# Editing a helical minibinder against ribosomal protein uL23

The target was uL23, a protein of the large ribosomal subunit, from the Patescibacteria group. Its site combined loops and helices, with hydrophobic side chains lying among charged ones. Every structure and outcome described here was computed, and none was measured.

Target sequence: MKTYIVKPLITEKTMHMSQGGWYTFRSDVSANKNSVRKEIEKLYSVSVEKVRSGLMHGKVQRVGRKGKTAKKSDWKKICVKLKAGQTIDAFQIGGQEEKK

Starting binder, 83 residues: SNEKDLRIKEIIAWIARQIRRLAKRYLRRAYRRGGSGRKIRLIRRLQRHVRDVERAYRRGKSLRRLKRLLKKVMRALMAAINA

Computed backbone of the complex, before any changes:
């Protein structure tokens, strides 16, 4: 509960989905939908119409070295649908810098 | 302020790492499938921009510089995906 950080999840599928207005994020398991919605709206200056979440179980992955096997932490996959006409641009993280 | 800027820089670096891994997989797939020379050139351009972001992050460059470099990465990514 100390922090939950909403980070863009970038894969071929999620980038294709973004063309349809759906954007995918990773967050801590303790994050709730309302908090994640507010953080995304603040961070990217957008209006979120829908939020979907799902628990993702971390996988056990290793490079064949003994004693280096580790299970990755569980995390939440957050999918948001933006108001029509809005998009998320990663370079706008932290708000707009340029004023016109 | 400074704490928020550092958090954003970390997010940018995390984005760059994800895209670096994606670009490597994309390049391997393109070679395996006999992909067009244009698509391969776009993926390699993407890789150059990703390296620029990662280098700037390691060297402690400003948030403004990192955002500018990330903008180039995102444009190159979409071009490679759509090619």
């Amino acid at each position: 509960m100390k922090t939950y950080i909403v980070k863009p999840l970038i894969t071929e599928k999620t980038m294709h989905m973004s063309q349809g207005g759906w954007y995918t994020f990773r967050s801590d398991v303790s994050a709730n939908k309302n908090s994640v919605r507010k953080e995304i709206e603040k961070l990217y200056s957008v209006s979120v119409e829908k939020v979907r979440s799902g628990l993702m179980h971390g996988k056990v992955q290793r490079v064949g070295r003994k004693g280096k096997t580790a299970k990755k932490s569980d995390w939440k996959k957050i999918c948001v649908k933006l108001k029509a006409g809005q998009t998320i641009d990663a370079f706008q993280i932290g708000g707009q810098e340029e004023k016109k | 302020s400074n704490e928020k800027d550092l958090r954003i820089k970390e997010i940018i670096a995390w984005i760059a790492r994800q895209i670096r891994r994606l670009a490597k997989r994309y390049l391997r797939r393109a070679y395996r499938r006999g992909g067009s020379g244009r698509k391969i050139r776009l993926i390699r351009r993407l890789q150059r921009h990703v390296r620029d972001v990662e280098r700037a992050y390691r060297r402690g460059k400003s948030l403004r510089r990192l955002k500018r470099l990330l903008k180039k990465v995102m444009r190159a990514l979409m071009a490679a995906i759509n090619a």

Each candidate was built on and compared with the template, meaning the best design so far. Edited residues always belong to the binder.

## p.Ile8Lys/p.Tyr26Trp

In helix 1, Ile8 had no stable partner, while Tyr26 rested against target Glu12. Introducing p.Ile8Lys/p.Tyr26Trp left predicted affinity about the same, and the template stayed. Lys8 reached target Ile93, whereas Trp26 only grazed Glu12. Either both changes mattered little or they offset each other.

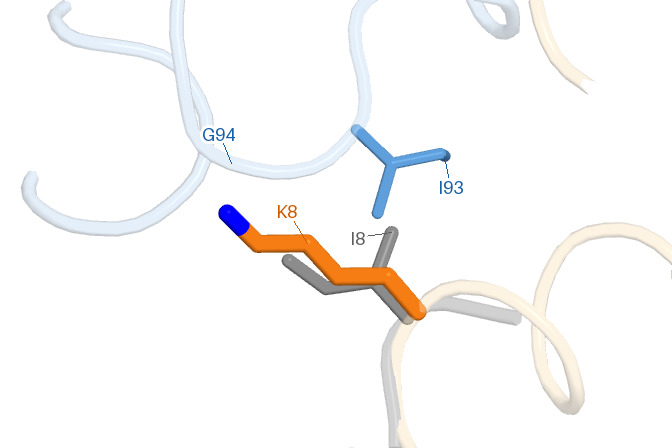
The p.Ile8Lys edit near target Ile93 and Gly94, with the old side chain gray, the new one orange and target residues blue. In every panel, a dashed line is a polar contact in that particular model; the text follows the consensus of the predictions, so the two can differ.

## p.Leu22Phe/p.Arg29Glu/p.Leu77Ile/p.Ile81Leu

In helix 1, Leu22 brushed target Ile10 and Arg29 formed a salt bridge with target Glu12. In helix 3, Leu77 and Ile81 leaned on target Met15. With these four edits, the candidate was predicted to bind far more loosely and was dropped. It could not be placed reliably on the target. A glutamate facing Glu12 suggests charge repulsion, though that edit was not isolated.

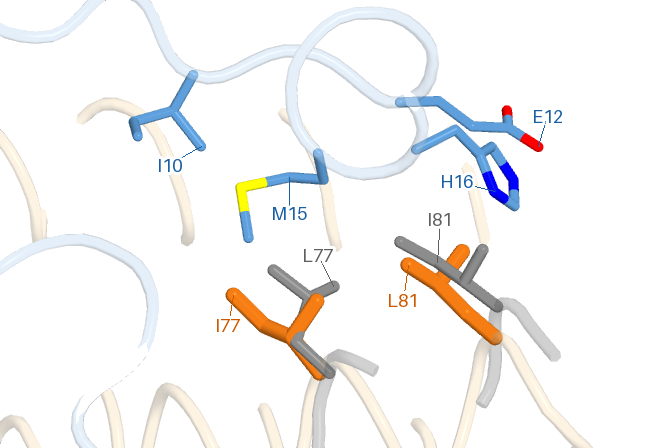
The p.Leu77Ile/p.Ile81Leu edits beside target Ile10, Glu12, Met15 and His16.

## p.Tyr26Asn

Tyr26 still lay against target Glu12. Carrying p.Tyr26Asn, the binder formed a modelled interaction that roughly matched the template's, so the edit was not kept. Asn26 scarcely reached Glu12, suggesting that the ring's packing had contributed little.

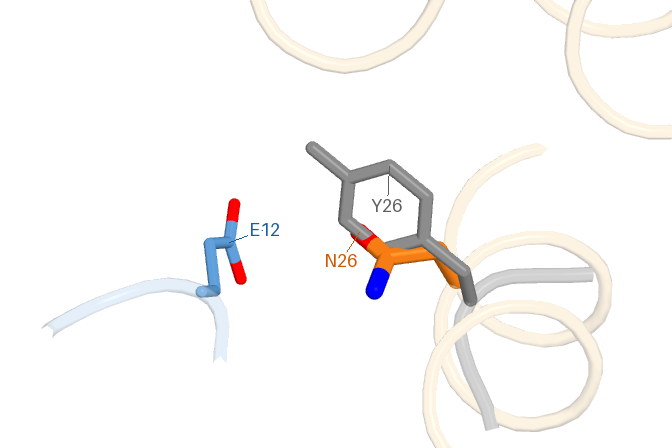
The p.Tyr26Asn edit opposite target Glu12.

## p.Lys71Met

Lys71, in helix 3, made no consistent contact with the target. Introducing p.Lys71Met left computed affinity essentially unchanged, and the template stood. Met71 met target Ile93, but this hydrophobic contact was perhaps too exposed to help.

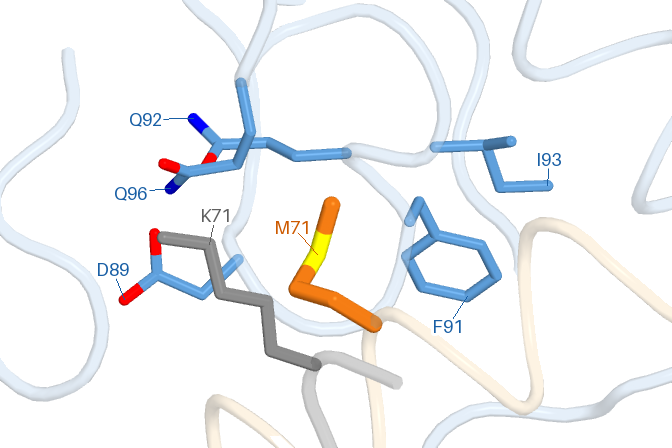
The p.Lys71Met edit near target Phe91, Gln92 and Ile93.

## p.Lys71Arg

The same unengaged lysine became arginine, preserving its charge. With p.Lys71Arg, the candidate was expected to bind much like the template and was set aside. Arg71 lay along target Gln92, apparently to little benefit.

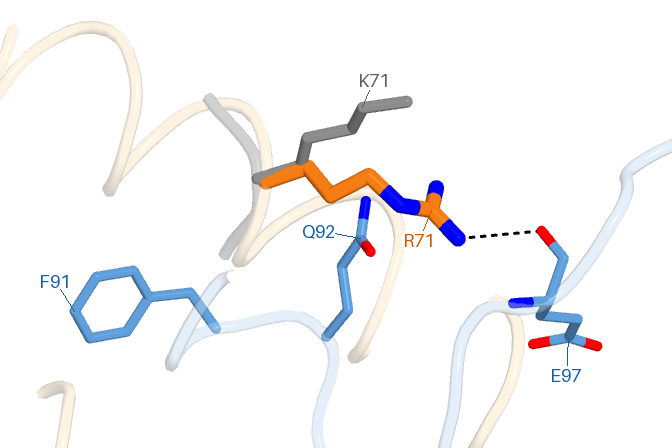
The p.Lys71Arg edit with target Phe91, Gln92 and Glu97.

## p.Leu70Asn

Leu70, in helix 3, only skimmed target Ala90. Carrying p.Leu70Asn, the binder formed a stronger predicted interaction and became the template. Asn70 lightly touched target Asp89 and Ala90, while binder Met78 gained packing against target Ile93. A small amide may suit this loop's polar groups better than leucine, although such light contacts do not fully explain the gain.

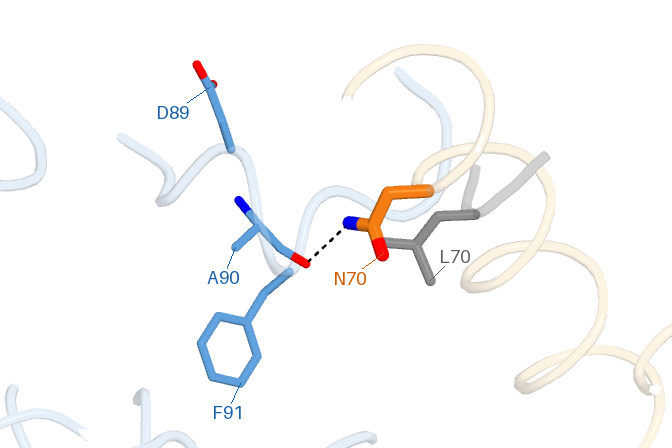
The p.Leu70Asn edit beside target Asp89, Ala90 and Phe91.

## p.Met74Tyr/p.Met78Tyr

Along helix 3, Met74 sat against target Ala90 and Phe91, and Met78 against target Met15 and Ile93. Introducing p.Met74Tyr/p.Met78Tyr decreased predicted affinity, so both methionines stayed. Tyr74 contacted Phe91 and Ile93, and Tyr78 kept its predecessor's partners. However, binder Ile81 left target Met15, and binder Lys4 lost a hydrogen bond to the backbone of target Lys42. Rigid rings probably fitted less easily than flexible methionines, though either edit could have been responsible.

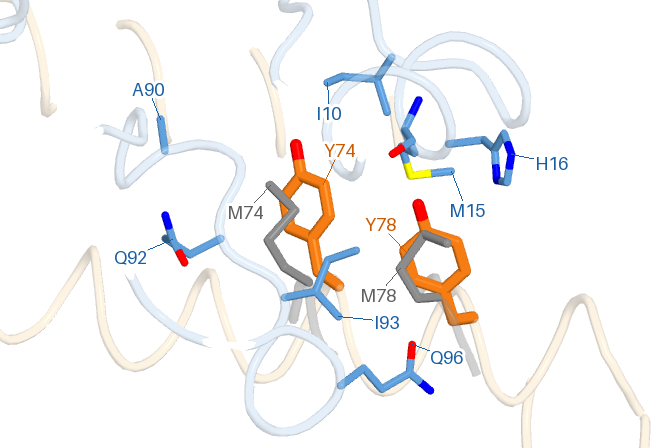
The p.Met74Tyr/p.Met78Tyr edits among target Met15, Ala90 and Ile93.

## p.Lys71Arg beside Asn70

In this template, Lys71 grazed target Gly94, Gly95 and Glu97. With p.Lys71Arg, modelled binding was about as tight as before, and lysine was retained. Arg71 again settled against target Gln92, a contact that again seemed to add little.

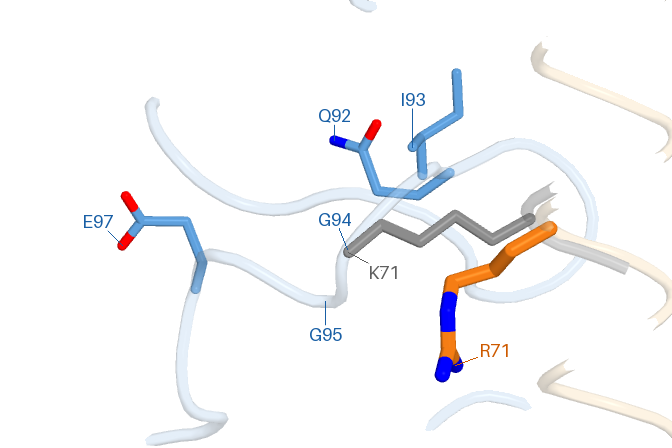
The p.Lys71Arg edit near target Gln92, Gly94, Gly95 and Glu97.

## p.Ile19Val/p.Tyr26Met

In helix 1, Ile19 pressed against target Ile10, and Tyr26 now hydrogen-bonded to target Glu12. Carrying p.Ile19Val/p.Tyr26Met, the binder formed a stronger computed interaction and took over as the template. Val19 and Met26 made only glancing contact with those respective partners, so the contacts do not explain the improvement. Reduced bulk may have let the helix settle better, but neither edit can be credited alone.

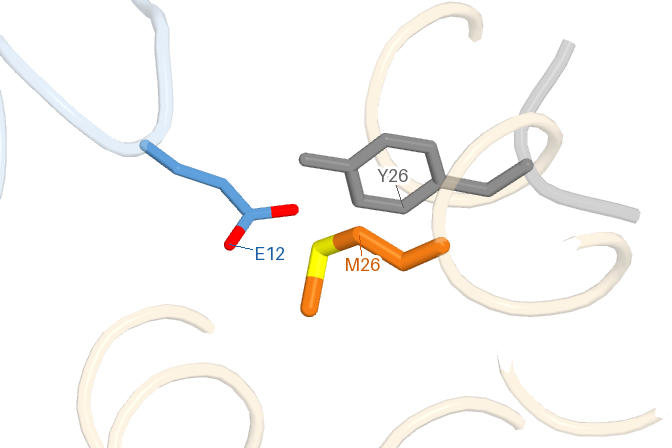
The p.Tyr26Met edit opposite target Glu12.

## p.Arg7Lys/p.Ile15Ala/p.Lys67Gln/p.Met78Glu

In helix 1, Arg7 formed a salt bridge with target Glu39, and Ile15 nestled against target Pro8 and Phe91. In helix 3, Lys67 brushed target Gln92, and Met78 lay on target Met15 and Gln19. Introducing the four edits decreased predicted affinity, and they were discarded.

Lys7 preserved the bridge, and Gln67 hydrogen-bonded to the backbone of target Ile93. Ala15, however, retained only faint contacts, and Glu78 had no stable partner. Binder Lys4 and Trp14 also lost hydrogen bonds to the target backbone. Lost hydrophobic packing at positions 15 and 78 plausibly outweighed the contacts gained elsewhere.

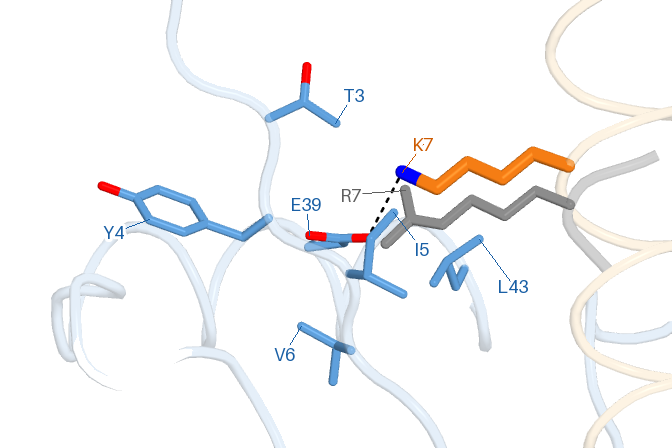
The p.Arg7Lys edit of this candidate near target Ile5, Glu39 and Leu43.

## p.Arg7Lys

Here only Arg7, the partner of target Glu39, changed. With p.Arg7Lys, the candidate was predicted to bind about as tightly as the template, which stayed. Lys7 held the salt bridge and also touched target Leu43. Either cation appeared to serve, pointing to the other three edits for the preceding loss.

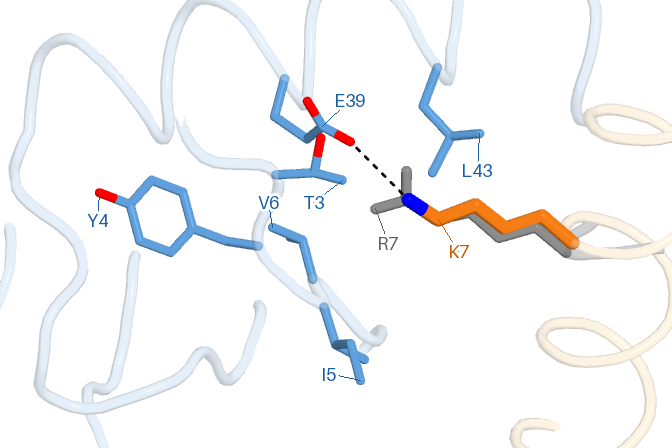
The lone p.Arg7Lys edit with target Tyr4, Glu39 and Leu43.

## p.Arg7Ile/p.Arg29Met/p.Lys71Tyr/p.Leu77Arg

Arg7 and Arg29 formed salt bridges with target Glu39 and Glu12, respectively, while Lys71 rested on target Gln92 and Leu77 on target Met15. Carrying these edits, the binder formed a far weaker modelled interaction and was rejected. Its pose shifted and both bridges vanished. Ile7 touched target Ile5, Met29 and Tyr71 had no lasting contacts, and Arg77 lay against target Met15 and Phe91. Removing ion pairs and putting a charge on a hydrophobic patch could each have contributed.

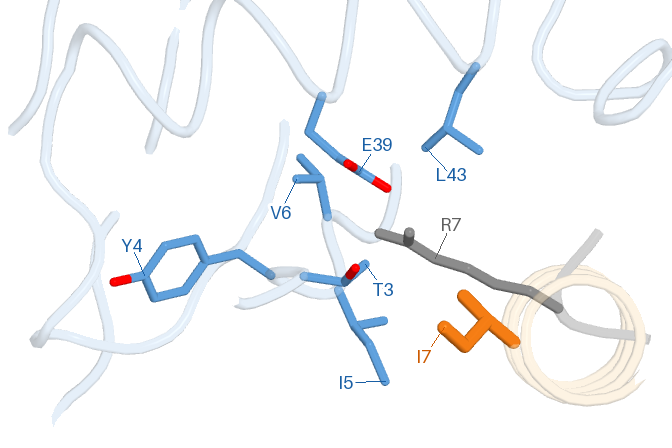
The p.Arg7Ile edit near target Ile5, Glu39 and Leu43.

## p.Ile8Met/p.Gly35Ala

Ile8 now leaned on target Leu43, while Gly35, in a binder loop, had no regular partner. Introducing p.Ile8Met/p.Gly35Ala left expected affinity about unchanged, and neither edit was adopted here. Met8 spanned target Leu43 and Tyr44, and Ala35 remained unengaged. The added reach seemed to count for little.

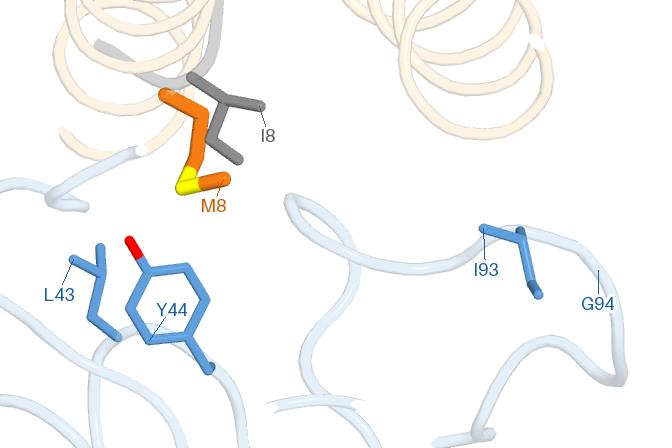
The p.Ile8Met edit beside target Leu43, Tyr44 and Ile93.

## p.Arg7Leu/p.Trp14Phe/p.Val19Trp/p.Met74Lys

Arg7 paired with target Glu39. Trp14, also in helix 1, lay against target Lys7 and Arg26 and hydrogen-bonded to the backbone of target Pro8. Val19 grazed target Ile10, and Met74 covered target Met15 and Phe91. With all four replaced, the candidate was predicted to bind far more loosely and went no further.

Leu7 traded the salt bridge for packing against target Tyr4 and Leu43, and Phe14 stayed by Lys7 and Pro8 without the hydrogen bond. Trp19 reached target Ala90, while Lys74 met target Asp89 and Phe91. The missing bridge, bulk at position 19 and charge at position 74 were all plausible causes that could not be separated.

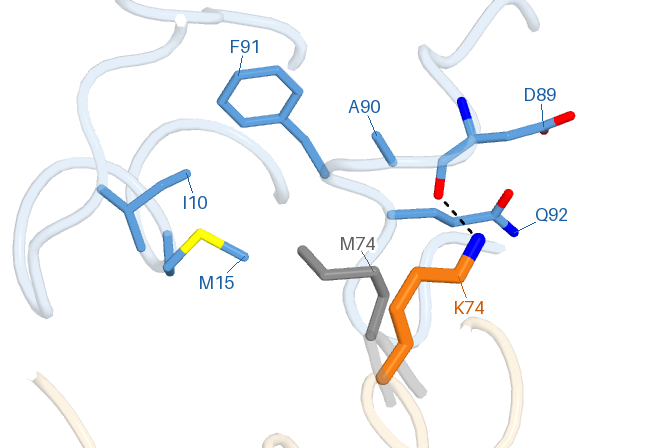
The p.Met74Lys edit among target Met15, Asp89 and Phe91.

## p.Val19Ala

Val19 made only marginal contact with target Ile10. Carrying p.Val19Ala, the binder formed a computed interaction comparable to the template's, and valine stayed. Ala19 lost that contact, while binder Ile15 picked up target Ala90. Direct packing from position 19 appeared dispensable.

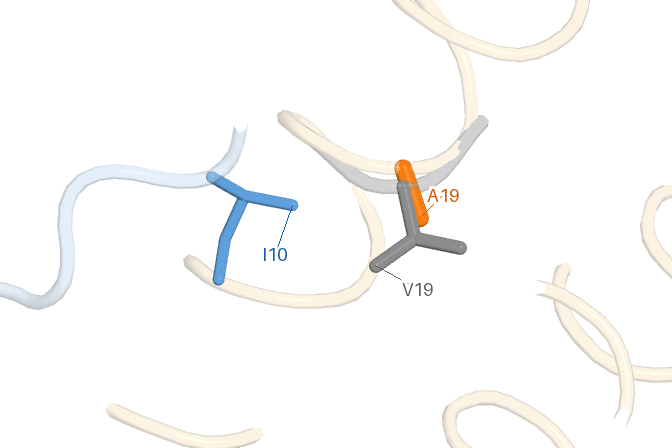
The p.Val19Ala edit next to target Ile10.

## p.Lys71Arg with Val19, Met26 and Asn70

Lys71 already rested against target Gln92 in this template. Introducing p.Lys71Arg left predicted affinity much the same, and the edit was not carried forward. Arg71 merely brushed Gln92, further suggesting that this contact mattered little.

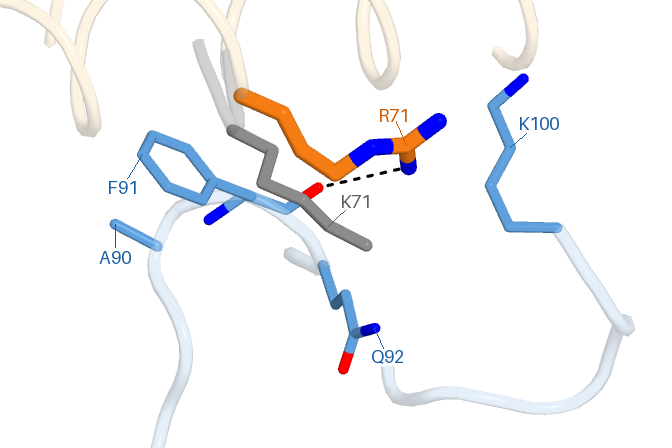
The p.Lys71Arg edit near target Ala90, Phe91 and Gln92.

## p.Ile8Met/p.Trp14Asp/p.Lys71Gln/p.Leu77Phe

Ile8 contacted target Leu43, and Trp14 engaged target Lys7, Arg26 and the Pro8 backbone. Lys71 lay on target Gln92, and Leu77 on target Met15. With these edits, the candidate was predicted to bind more tightly and became the template.

Phe77 spread across target Ile10, Thr11 and Met15, and Met8 added target Tyr44, whereas Asp14 and Gln71 made only light contacts. Binder Ile15 gained target Ile10 and Ala90, although binder Leu22 left target Thr11 and binder Ile81 left Met15. The ring's broader coverage is an attractive explanation, since Met8 had shown no benefit earlier, but neither Phe77 nor Asp14 was tested alone.

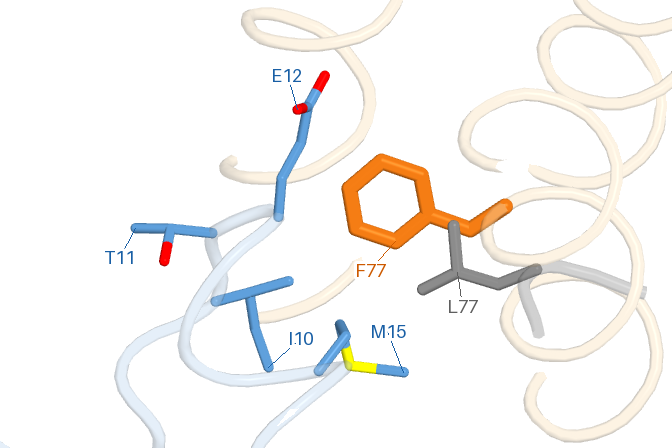
The p.Leu77Phe edit with target Ile10, Thr11, Glu12 and Met15.

## The design carrying p.Ile8Met/p.Trp14Asp/p.Ile19Val/p.Tyr26Met/p.Leu70Asn/p.Lys71Gln/p.Leu77Phe

That candidate was the best overall, with a confidently modelled interface and far better predicted binding than the start.

Final sequence: SNEKDLRMKEIIADIARQVRRLAKRMLRRAYRRGGSGRKIRLIRRLQRHVRDVERAYRRGKSLRRLKRLNQKVMRAFMAAINA

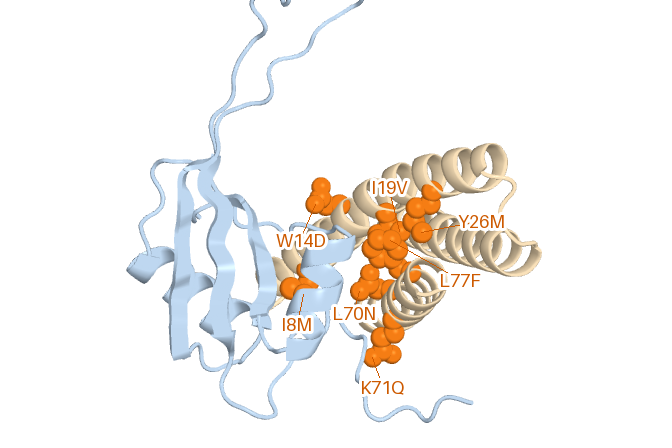
The whole final complex, with the target pale blue, the binder pale orange and side chains that differ from the start as orange spheres.

## What uL23 wants from a binder

The predictions favored hydrophobic packing from two helices. In helix 1, Met8, Ile11, Ile15 and Leu22 together covered target Pro8, Ile10, Leu43 and Tyr44. In helix 3, flexible Met74 and Met78 and aromatic Phe77 surrounded target Met15, with binder Ile81 against target Glu12 and His16.

Polar contacts framed this core. The favored arrangement paired a cation at binder position 7 with target Glu39, and binder Lys67 with target Asp89. Hydrogen bonds to the target backbone ran from binder Lys4 to Lys42, Arg7 to Tyr4, Gln18 to Pro8 and Ile10, and Asn70 to Ala90. Only p.Leu70Asn improved predicted binding as a single edit.

Binder position 19 tolerated small side chains, positions 14 and 26 needed no ring, and single edits at 71 made little difference. The predictions disfavored candidates that put charges at 74, 77 or 78, placed tyrosines at both 74 and 78, shortened Ile15, or removed the positive charge at 7 or 29, although each of those warnings came from combined edits.